The target was a bacterial protein named Group-specific protein.

Target sequence: MKTLLKEHREWLNERKALLKSMEVNKNIYSVEDILISFMEFYHNVCNWYNTYQLPIIEIFQIEGSFYQSLRHDSSALLELYRRLLDFISEYNFNEPIEYVAVIDKRRVLVEEFANGEIKILKEIS

Starting antibody Fv, numbered sequentially along each chain: VH: QVQLVQSGAEVKKPGASVKVSCKAFGYTFTNYGIHWVRQAPGQGLEWVGWIIPKEGVTRYAQKFQGRVTMTRDTSISTAYMELSRLRSDDTAVYYCARLLLLNIYAFKSWGQGTMVTVSS VL: DIQMTQSPSSVSASVGDRVTIACQASQYIDIFLNWYQQRPGKAPQLLIYKEDLLISGVPSRFSGSGSGTDFTLTINSLQPEDFATYYCQQSQGFPFTFGGGTKLEIK

Co-folded model of the target and the binder:
């Protein structure tokens, strides 16, 4: 079963590969191409972190909002994109996170540990 | 063990400012937000706001917006709350607090409280 | 803002009694409700989080129940150390808000 943290890490790895391609081949990507990719990244992370009440979202939203002032500067936009992607990727989940999951149509409160182990704490009626 | 130690009691006149400190022990200070909660004498608890120490990002309850400033010094694991243009109804014990876990918004660790008295 | 209403505001009870404290939210908060105990002159202490999960070291005579908007803290077989003020707090959204408190007095 894919856990929340594992799904997040897999998605970020795909984003890292895409960003690296844009950094290496920056002469063939328009600023608009980069902006679209950044906005997809930004909005998906915001939605994910809001859904699970992760406090790092406050930092991510503020720093990510600077893309508005960089929308015409490919190099600056790529630098922001790299910085935020690295920031999120290095965010420390040393302590467990707790969230509501749906398993077999039942709502359960789970605790997910950094090593990917899951503990079901209770069912929610 | 997580421990939060606050500065001592303050007596202020209306219109002044007060700055309360909260020093953190027993965990990595930059990993958790510091929340501030106050309690007027004989009254309940009121959330004032919080600061994320790593970036210094703050969020304040609307009631305090424009009068409260939260800061930190990560080199000494200390958070600060400054309240300006004090009124007599700002008389309260001010607590700093930390969450149970990163995404569990229940206050497990509390400072001992700082009494702020605003009187003429 | 989500308003939290506690009842009763005070209750007198004897050692060994069962006491029930109610907390009502002004809108749906799912299971995102916490309970605190505060002794005079002390900071609040977290008892229960996410409706009914006991904090390590809290006696099993404390229990929580409810969901959505209506929540209850129950103390079975009161002990002398349980005479304190109790607060609920919602954690569904900012700003976090507390109930007005319930003072549990001896007799």
């Amino acid at each position: 079963m894919k856990t929340l943290l594992k799904e997040h890490r897999e998605w970020l790895n795909e984003r890292k590969a895409l960003l690296k391609s844009m950094e290496v081949n920056k002469n063939i990507y328009s600023v608009e191409d980069i902006l679209i990719s950044f906005m997809e990244f930004y909005h998906n992370v915001c939605n994910w972190y809001n859904t699970y009440q992760l406090p790092i979202i406050e930092i991510f939203q503020i720093e990510g909002s600077f893309y508005q002032s960089l929308r015409h500067d490919s190099s600056a936009l790529l630098e922001l994109y790299r910085r935020l992607l690295d920031f999120i990727s290095e965010y420390n989940f040393n302590e467990p996170i707790e969230y509501v999951a749906v398993i077999d149509k039942r709502r359960v409160l789970v605790e997910e540990f950094a090593n990917g182990e899951i503990k079901i704490l209770k069912e929610i009626s | 063990q997580v421990q939060l130690v606050q500065s001592g009691a303050e007596v202020k006149k209306p219109g002044a400012s007060v700055k309360v400190s909260c020093k953190a022990f027993g965990y990595t200070f930059t990993n958790y937000g510091i929340h501030w909660v106050r309690q007027a004498p004989g009254q309940g608890l009121e959330w004032v706001g919080w600061i994320i120490p790593k970036e210094g990002v703050t969020r304040y309850a609307q009631k305090f917006q424009g009068r409260v400033t939260m800061t930190r010094d990560t080199s000494i694991s200390t958070a600060y709350m400054e309240l300006s243009r004090l009124r007599s109804d700002d008389t309260a014990v001010y607590y700093c607090a930390r969450l149970l876990l990163l995404n569990i918004y229940a206050f497990k660790s509390w400072g001992q409280g700082t009494m702020v008295t605003v009187s003429s | 803002d989500i308003q939290m209403t506690q009842s009763p505001s005070s209750v007198s009870a004897s050692v060994g009694d069962r006491v029930t404290i109610a907390c009502q939210a002004s809108q749906y908060i799912d299971i995102f409700l916490n309970w605190y105990q505060q002794r005079p002159g002390k900071a609040p202490q977290l008892l229960i989080y996410k409706e009914d999960l006991l904090i390590s070291g809290v006696p099993s005579r404390f229990s929580g129940s409810g969901s959505g908007t209506d929540f209850t803290l129950t103390i079975n077989s009161l002990q002398p150390e349980d005479f304190a003020t109790y607060y609920c707090q919602q954690s569904q959204g900012f700003p976090f808000t507390f109930g007005g408190g319930t003072k549990l007095e001896i007799k």

None of these antibodies was made or assayed, so every structure and effect on binding is a prediction.

## Design 1: light-chain 94

We began with F to K at position 94 of the light chain, and the predicted effect was positive. The phenylalanine, in CDR-L3, had made no lasting contact, whereas the lysine formed a salt bridge with target E58. Pairing opposite charges probably explained the gain, and the mutation was carried forward.

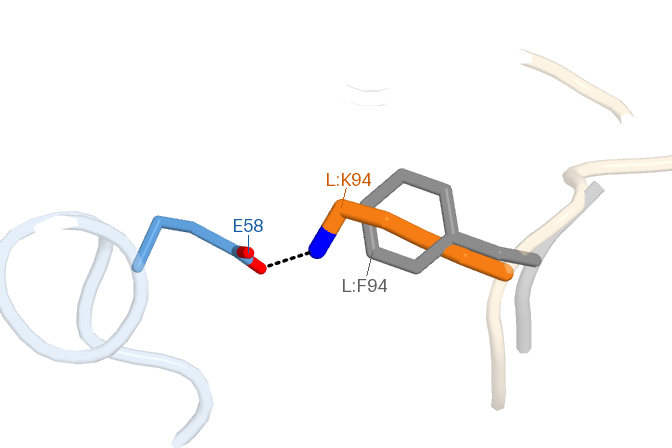
Light-chain F to K at position 94 beside target E58, with the old side chain gray, the new one orange and the target blue. Here and below, any dashes link polar atoms that lie close in one sampled model; some don't hold up in repeat predictions, and the text doesn't count them.

## Design 2: light-chain 30

With D to G at light-chain position 30, the modelled interface deteriorated sharply. This CDR-L1 aspartate had formed a salt bridge with target R107, and afterwards the antibody could not be placed reliably on the target. The lost charge, or a loop loosened by glycine, may have been responsible. The aspartate stayed.

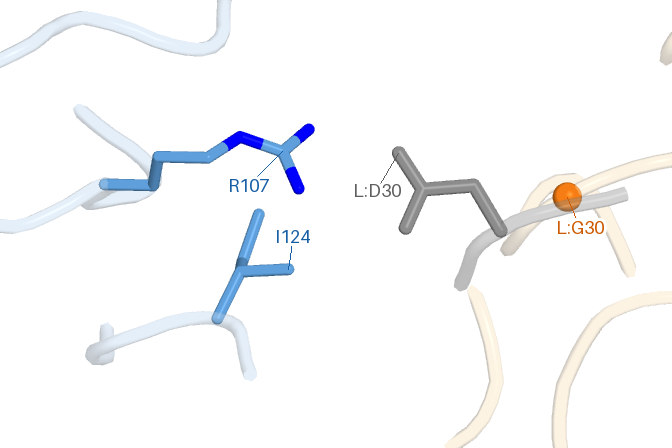
Light-chain D to G at position 30, with target R107 and I124.

## Design 3: light-chain 32

Next came F to R at light-chain position 32, and the predicted effect was roughly neutral. The phenylalanine had only grazed target Q53. Arginine lay against that residue and hydrogen-bonded to it and to the backbone of target T51. Elsewhere, light-chain K50 lost its salt bridge with target E98, perhaps offsetting the gains. The mutation was not kept.

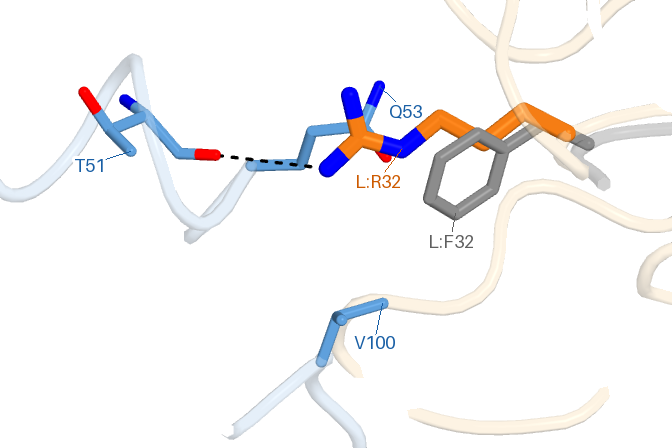
Light-chain F to R at position 32, with target T51, Q53 and V100.

## Design 4: heavy-chain 105 and light-chain 50

This design combined Y to D at heavy-chain position 105 with K to G at light-chain position 50, and the predicted effect was strongly negative. The tyrosine had rested on target Q53 and hydrogen-bonded to its backbone. The lysine had paired with target E98, touched L109 and bonded to K122 through its own backbone. No trustworthy arrangement of the complex emerged, and the blame could not be divided. Both mutations were dropped.

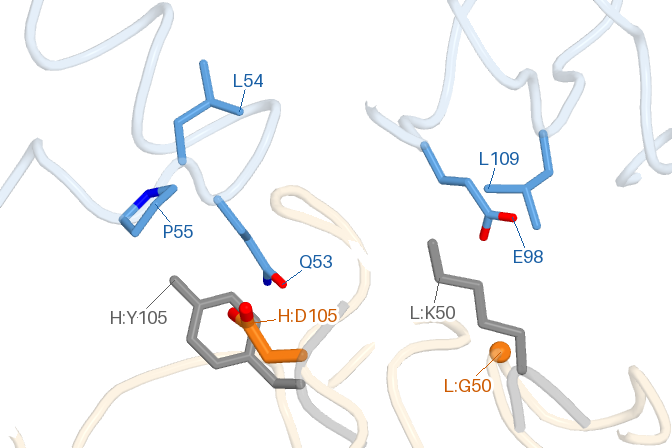
Heavy-chain Y to D at position 105 and light-chain K to G at position 50, with target Q53, E98 and L109.

## Design 5: heavy-chain 101

L to V at heavy-chain position 101 left the modelled interface about level with the best design so far. In that design, this CDR-H3 leucine only skimmed target E95, P96, E98 and E111, and the shorter valine just brushed P96. A hydrophobic side chain among these acids probably had little to lose by shrinking. Leucine remained.

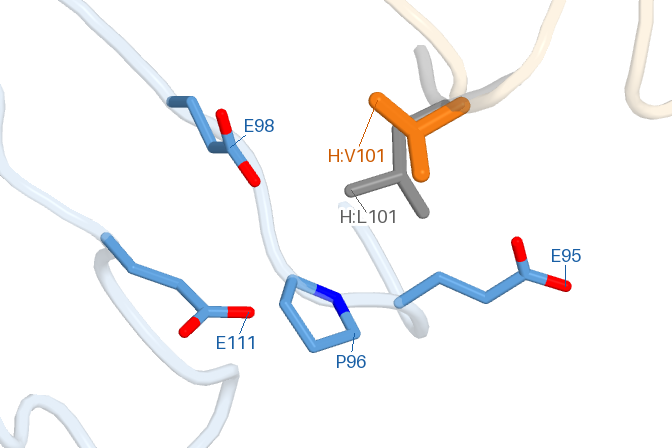
Heavy-chain L to V at position 101, with target E95, P96, E98 and E111.

## Design 6: heavy-chain 102

After L to P at heavy-chain position 102, the modelled interface improved. Leucine had leaned on target P55 and F93, while proline settled against target E95. Its neighbour, heavy-chain L101, also gained packing against target P96 and E98. Proline restricts the backbone, so it may have held CDR-H3 in a better-fitting shape. This became the best design so far.

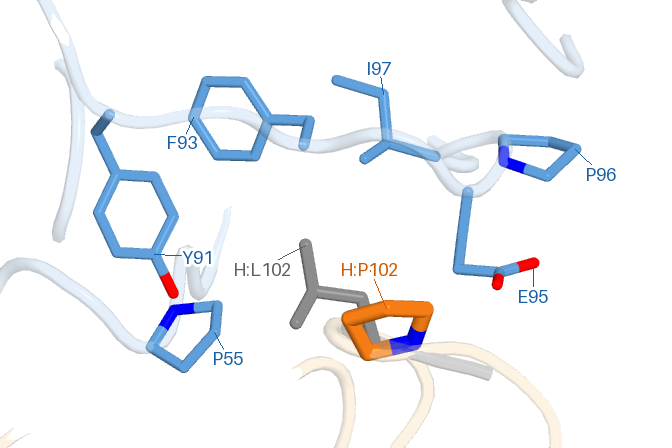
Heavy-chain L to P at position 102, with target P55, F93, E95 and P96.

## Design 7: light-chain 49

For Y to N at light-chain position 49, the predicted effect was negative. This framework tyrosine had packed against target E98 and hydrogen-bonded to it. Asparagine hardly reached the glutamate, presumably because it was too short. Light-chain K50 regained its salt bridge with target E98, but that apparently did not compensate, and tyrosine was retained.

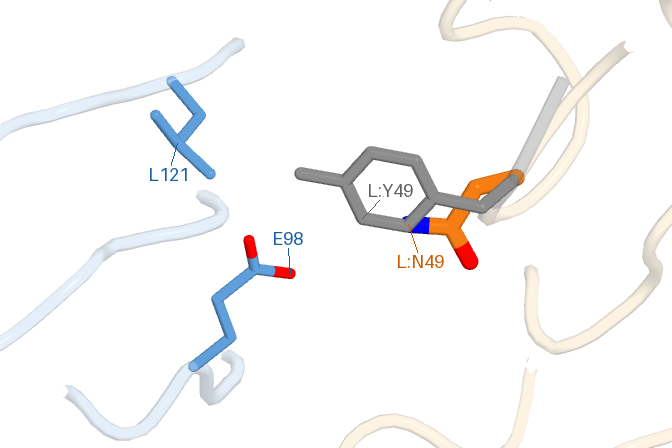
Light-chain Y to N at position 49, with target E98 and L121.

## Design 8: heavy-chain 103

N to W at heavy-chain position 103 made the modelled interface deteriorate severely. The asparagine had hydrogen-bonded to the backbone of target Y52 and E98 while nestling against L54 and I97. With tryptophan, the prediction gave no dependable binding position. The large ring probably could neither fit the space nor reproduce the amide's bonds, and it was discarded.

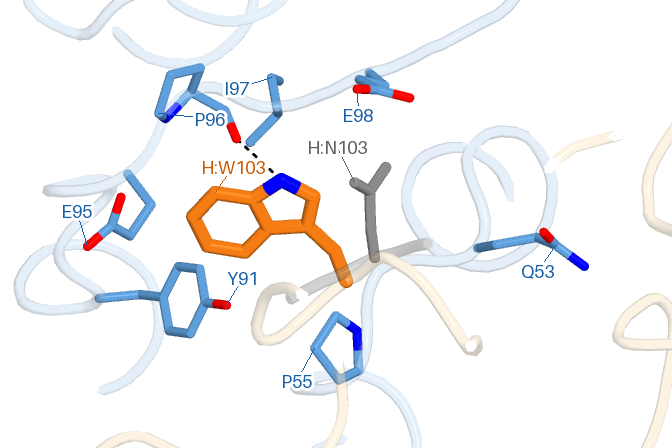
Heavy-chain N to W at position 103, with target Q53, P55, I97 and E98.

## Design 9: heavy-chain 101 and 104

Two heavy-chain mutations came together, L to R at position 101 and I to S at position 104, and the predicted effect was positive. Both old side chains had offered only hydrocarbon to target E98. Arginine now formed salt bridges with target E98 and E111, and serine hydrogen-bonded to E98, although light-chain Y49 lost its contacts there. Charged and polar partners seemed to suit this acidic patch, but neither mutation could be credited alone. Both entered the best design so far.

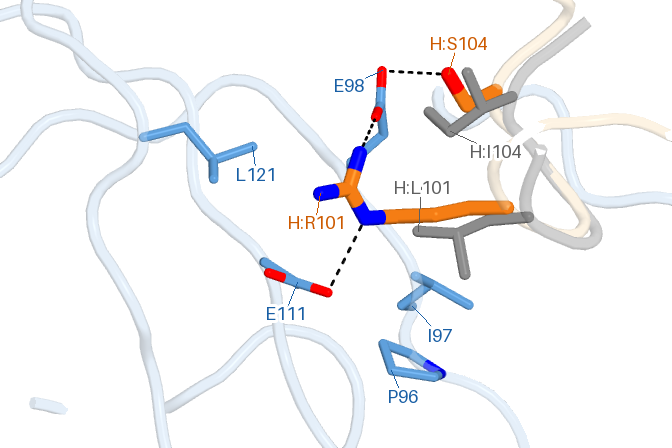
Heavy-chain L to R at position 101 and I to S at position 104, with target E98 and E111.

## Design 10: heavy-chain 32 and 105

When Y to N at position 32 was paired with Y to V at position 105, both in the heavy chain, the modelled interface deteriorated. The asparagine kept a hydrogen bond to target E95 but lost the ring's packing, and heavy-chain N31 also let go of that glutamate. Valine preserved neither the packing nor the backbone bond at target Q53. Either missing tyrosine could have mattered, and the pair was set aside.

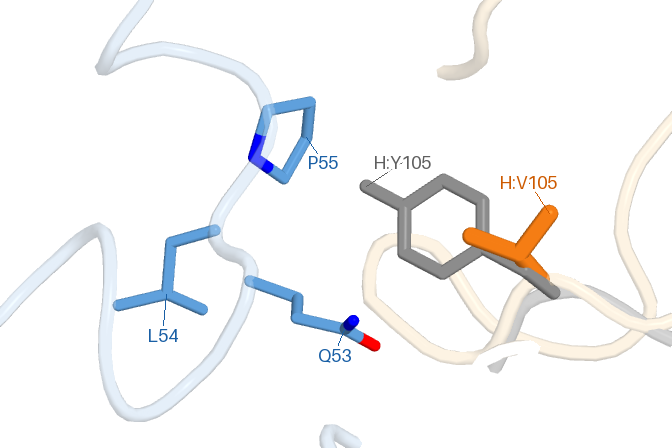
Heavy-chain Y to V at position 105, with target Q53, L54 and P55.

## Design 11: heavy-chain 103 and 104

N to S at position 103 and S to T at position 104, again in the heavy chain, had a large negative predicted effect. Serine made only glancing contacts, without the asparagine's bonds to the backbone of target Y52 and E98. Threonine still hydrogen-bonded to target E98 but no longer packed against it. Together with design 8, this suggested that losing the asparagine was the main cost, though threonine could have contributed. Neither was kept.

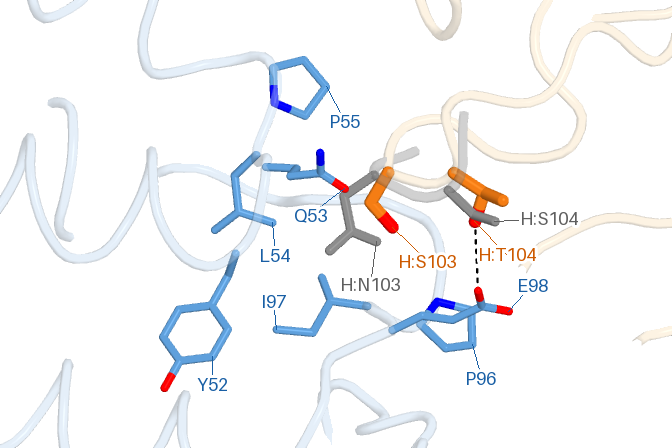
Heavy-chain N to S at position 103 and S to T at position 104, with target Y52, L54, I97 and E98.

## Design 12: heavy-chain 102

With P to F at heavy-chain position 102, the modelled interface deteriorated. Phenylalanine touched target E95, as proline had, and also reached P55, F93 and I97. However, heavy-chain N31 lost its hold on target E95, and heavy-chain S104 its packing on target E98. Proline, which stayed, had now outranked both leucine and phenylalanine, suggesting that loop shape mattered more here than hydrophobic bulk.

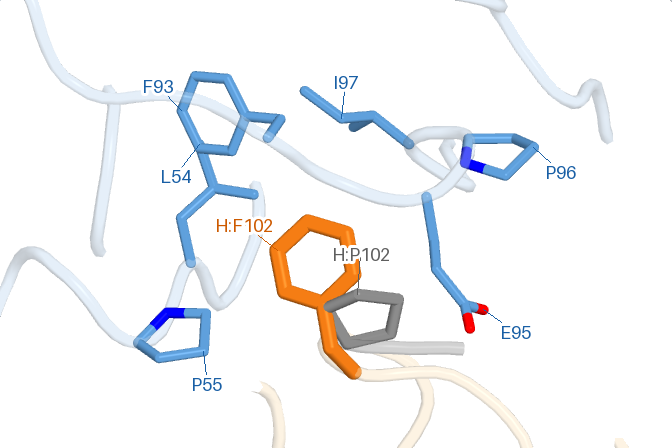
Heavy-chain P to F at position 102, with target P55, F93, E95 and I97.

## Design 13: heavy-chain 105 and light-chain 52

Y to L at heavy-chain position 105 came with D to G at light-chain position 52, and the predicted effect was strongly negative. Leucine still lay against target Q53 but had no hydroxyl to bond to its backbone. Glycine, in CDR-L2, gave up the aspartate's packing and salt bridge with target K122. Each mutation removed a polar interaction, so their shares remained unclear, and neither went forward.

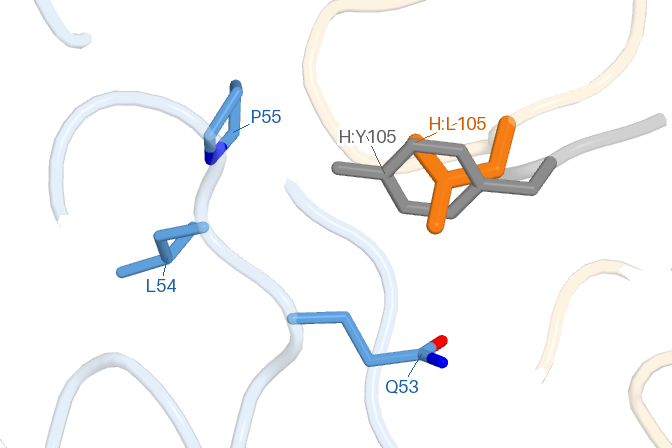
Heavy-chain Y to L at position 105, with target Q53, L54 and P55.

## Design 14: heavy-chain 31

N to G at heavy-chain position 31 had a negative predicted effect. In the best design so far, this CDR-H1 asparagine sat against target E95 and hydrogen-bonded to it. Glycine, lacking a side chain, held no stable contact. That loss was the likeliest explanation, and asparagine was retained.

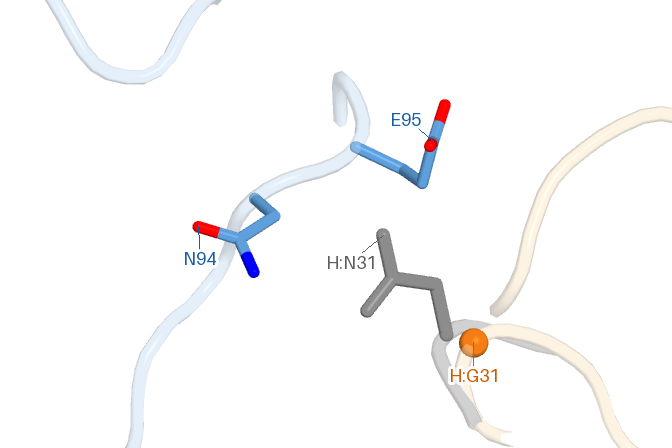
Heavy-chain N to G at position 31, with target N94 and E95.

## Design 15: heavy-chain 50

After W to Y at heavy-chain position 50, the modelled interface held roughly steady. The CDR-H2 tryptophan had covered target P55 and E58. Tyrosine gave up P55 but stayed against E58 and added a hydrogen bond to it, apparently an even trade. Tryptophan remained.

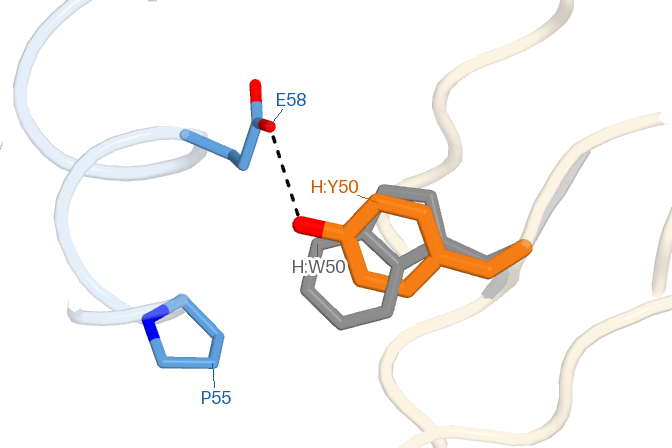
Heavy-chain W to Y at position 50, with target P55 and E58.

## The best design overall

Design 9 ranked highest: VH: QVQLVQSGAEVKKPGASVKVSCKAFGYTFTNYGIHWVRQAPGQGLEWVGWIIPKEGVTRYAQKFQGRVTMTRDTSISTAYMELSRLRSDDTAVYYCARLLRPNSYAFKSWGQGTMVTVSS VL: DIQMTQSPSSVSASVGDRVTIACQASQYIDIFLNWYQQRPGKAPQLLIYKEDLLISGVPSRFSGSGSGTDFTLTINSLQPEDFATYYCQQSQGKPFTFGGGTKLEIK

It carried F to K at light-chain position 94 and, in the heavy chain, L to R at position 101, L to P at position 102 and I to S at position 104. Its modelled interface was greatly improved over the start and was predicted with moderate confidence.

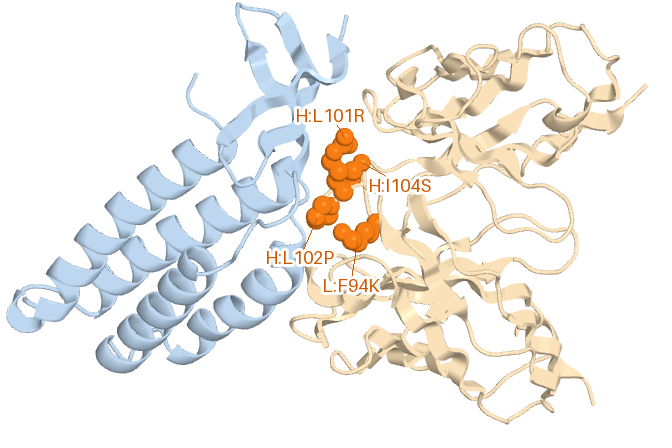
The whole final complex, with the target pale blue, the antibody pale orange and the side chains that differ from the start as orange spheres.

## What this target wanted

The predictions favored complementary charges. Light-chain K94 and heavy-chain R59 met target E58, and heavy-chain R101 met target E98 and E111, with heavy-chain S104 as a small polar companion. In the other direction, light-chain D30 paired with target R107, and light-chain E51 and D52 with target K122.

They also favored side chains that both packed and hydrogen-bonded. In the heavy chain, these included asparagine at 103 and tyrosine at 105 against the target's backbone, and asparagine at 31 and tyrosine at 32 against target E95. Proline was preferred at heavy-chain 102 and tyrosine over asparagine at light-chain 49, while heavy-chain 50 accepted either tryptophan or tyrosine.

The predictions argued against glycine in place of polar contact residues, against replacing heavy-chain N103, and against hydrophobic bulk at heavy-chain 102. Every design without heavy-chain Y105 also fell behind, though each carried a second mutation.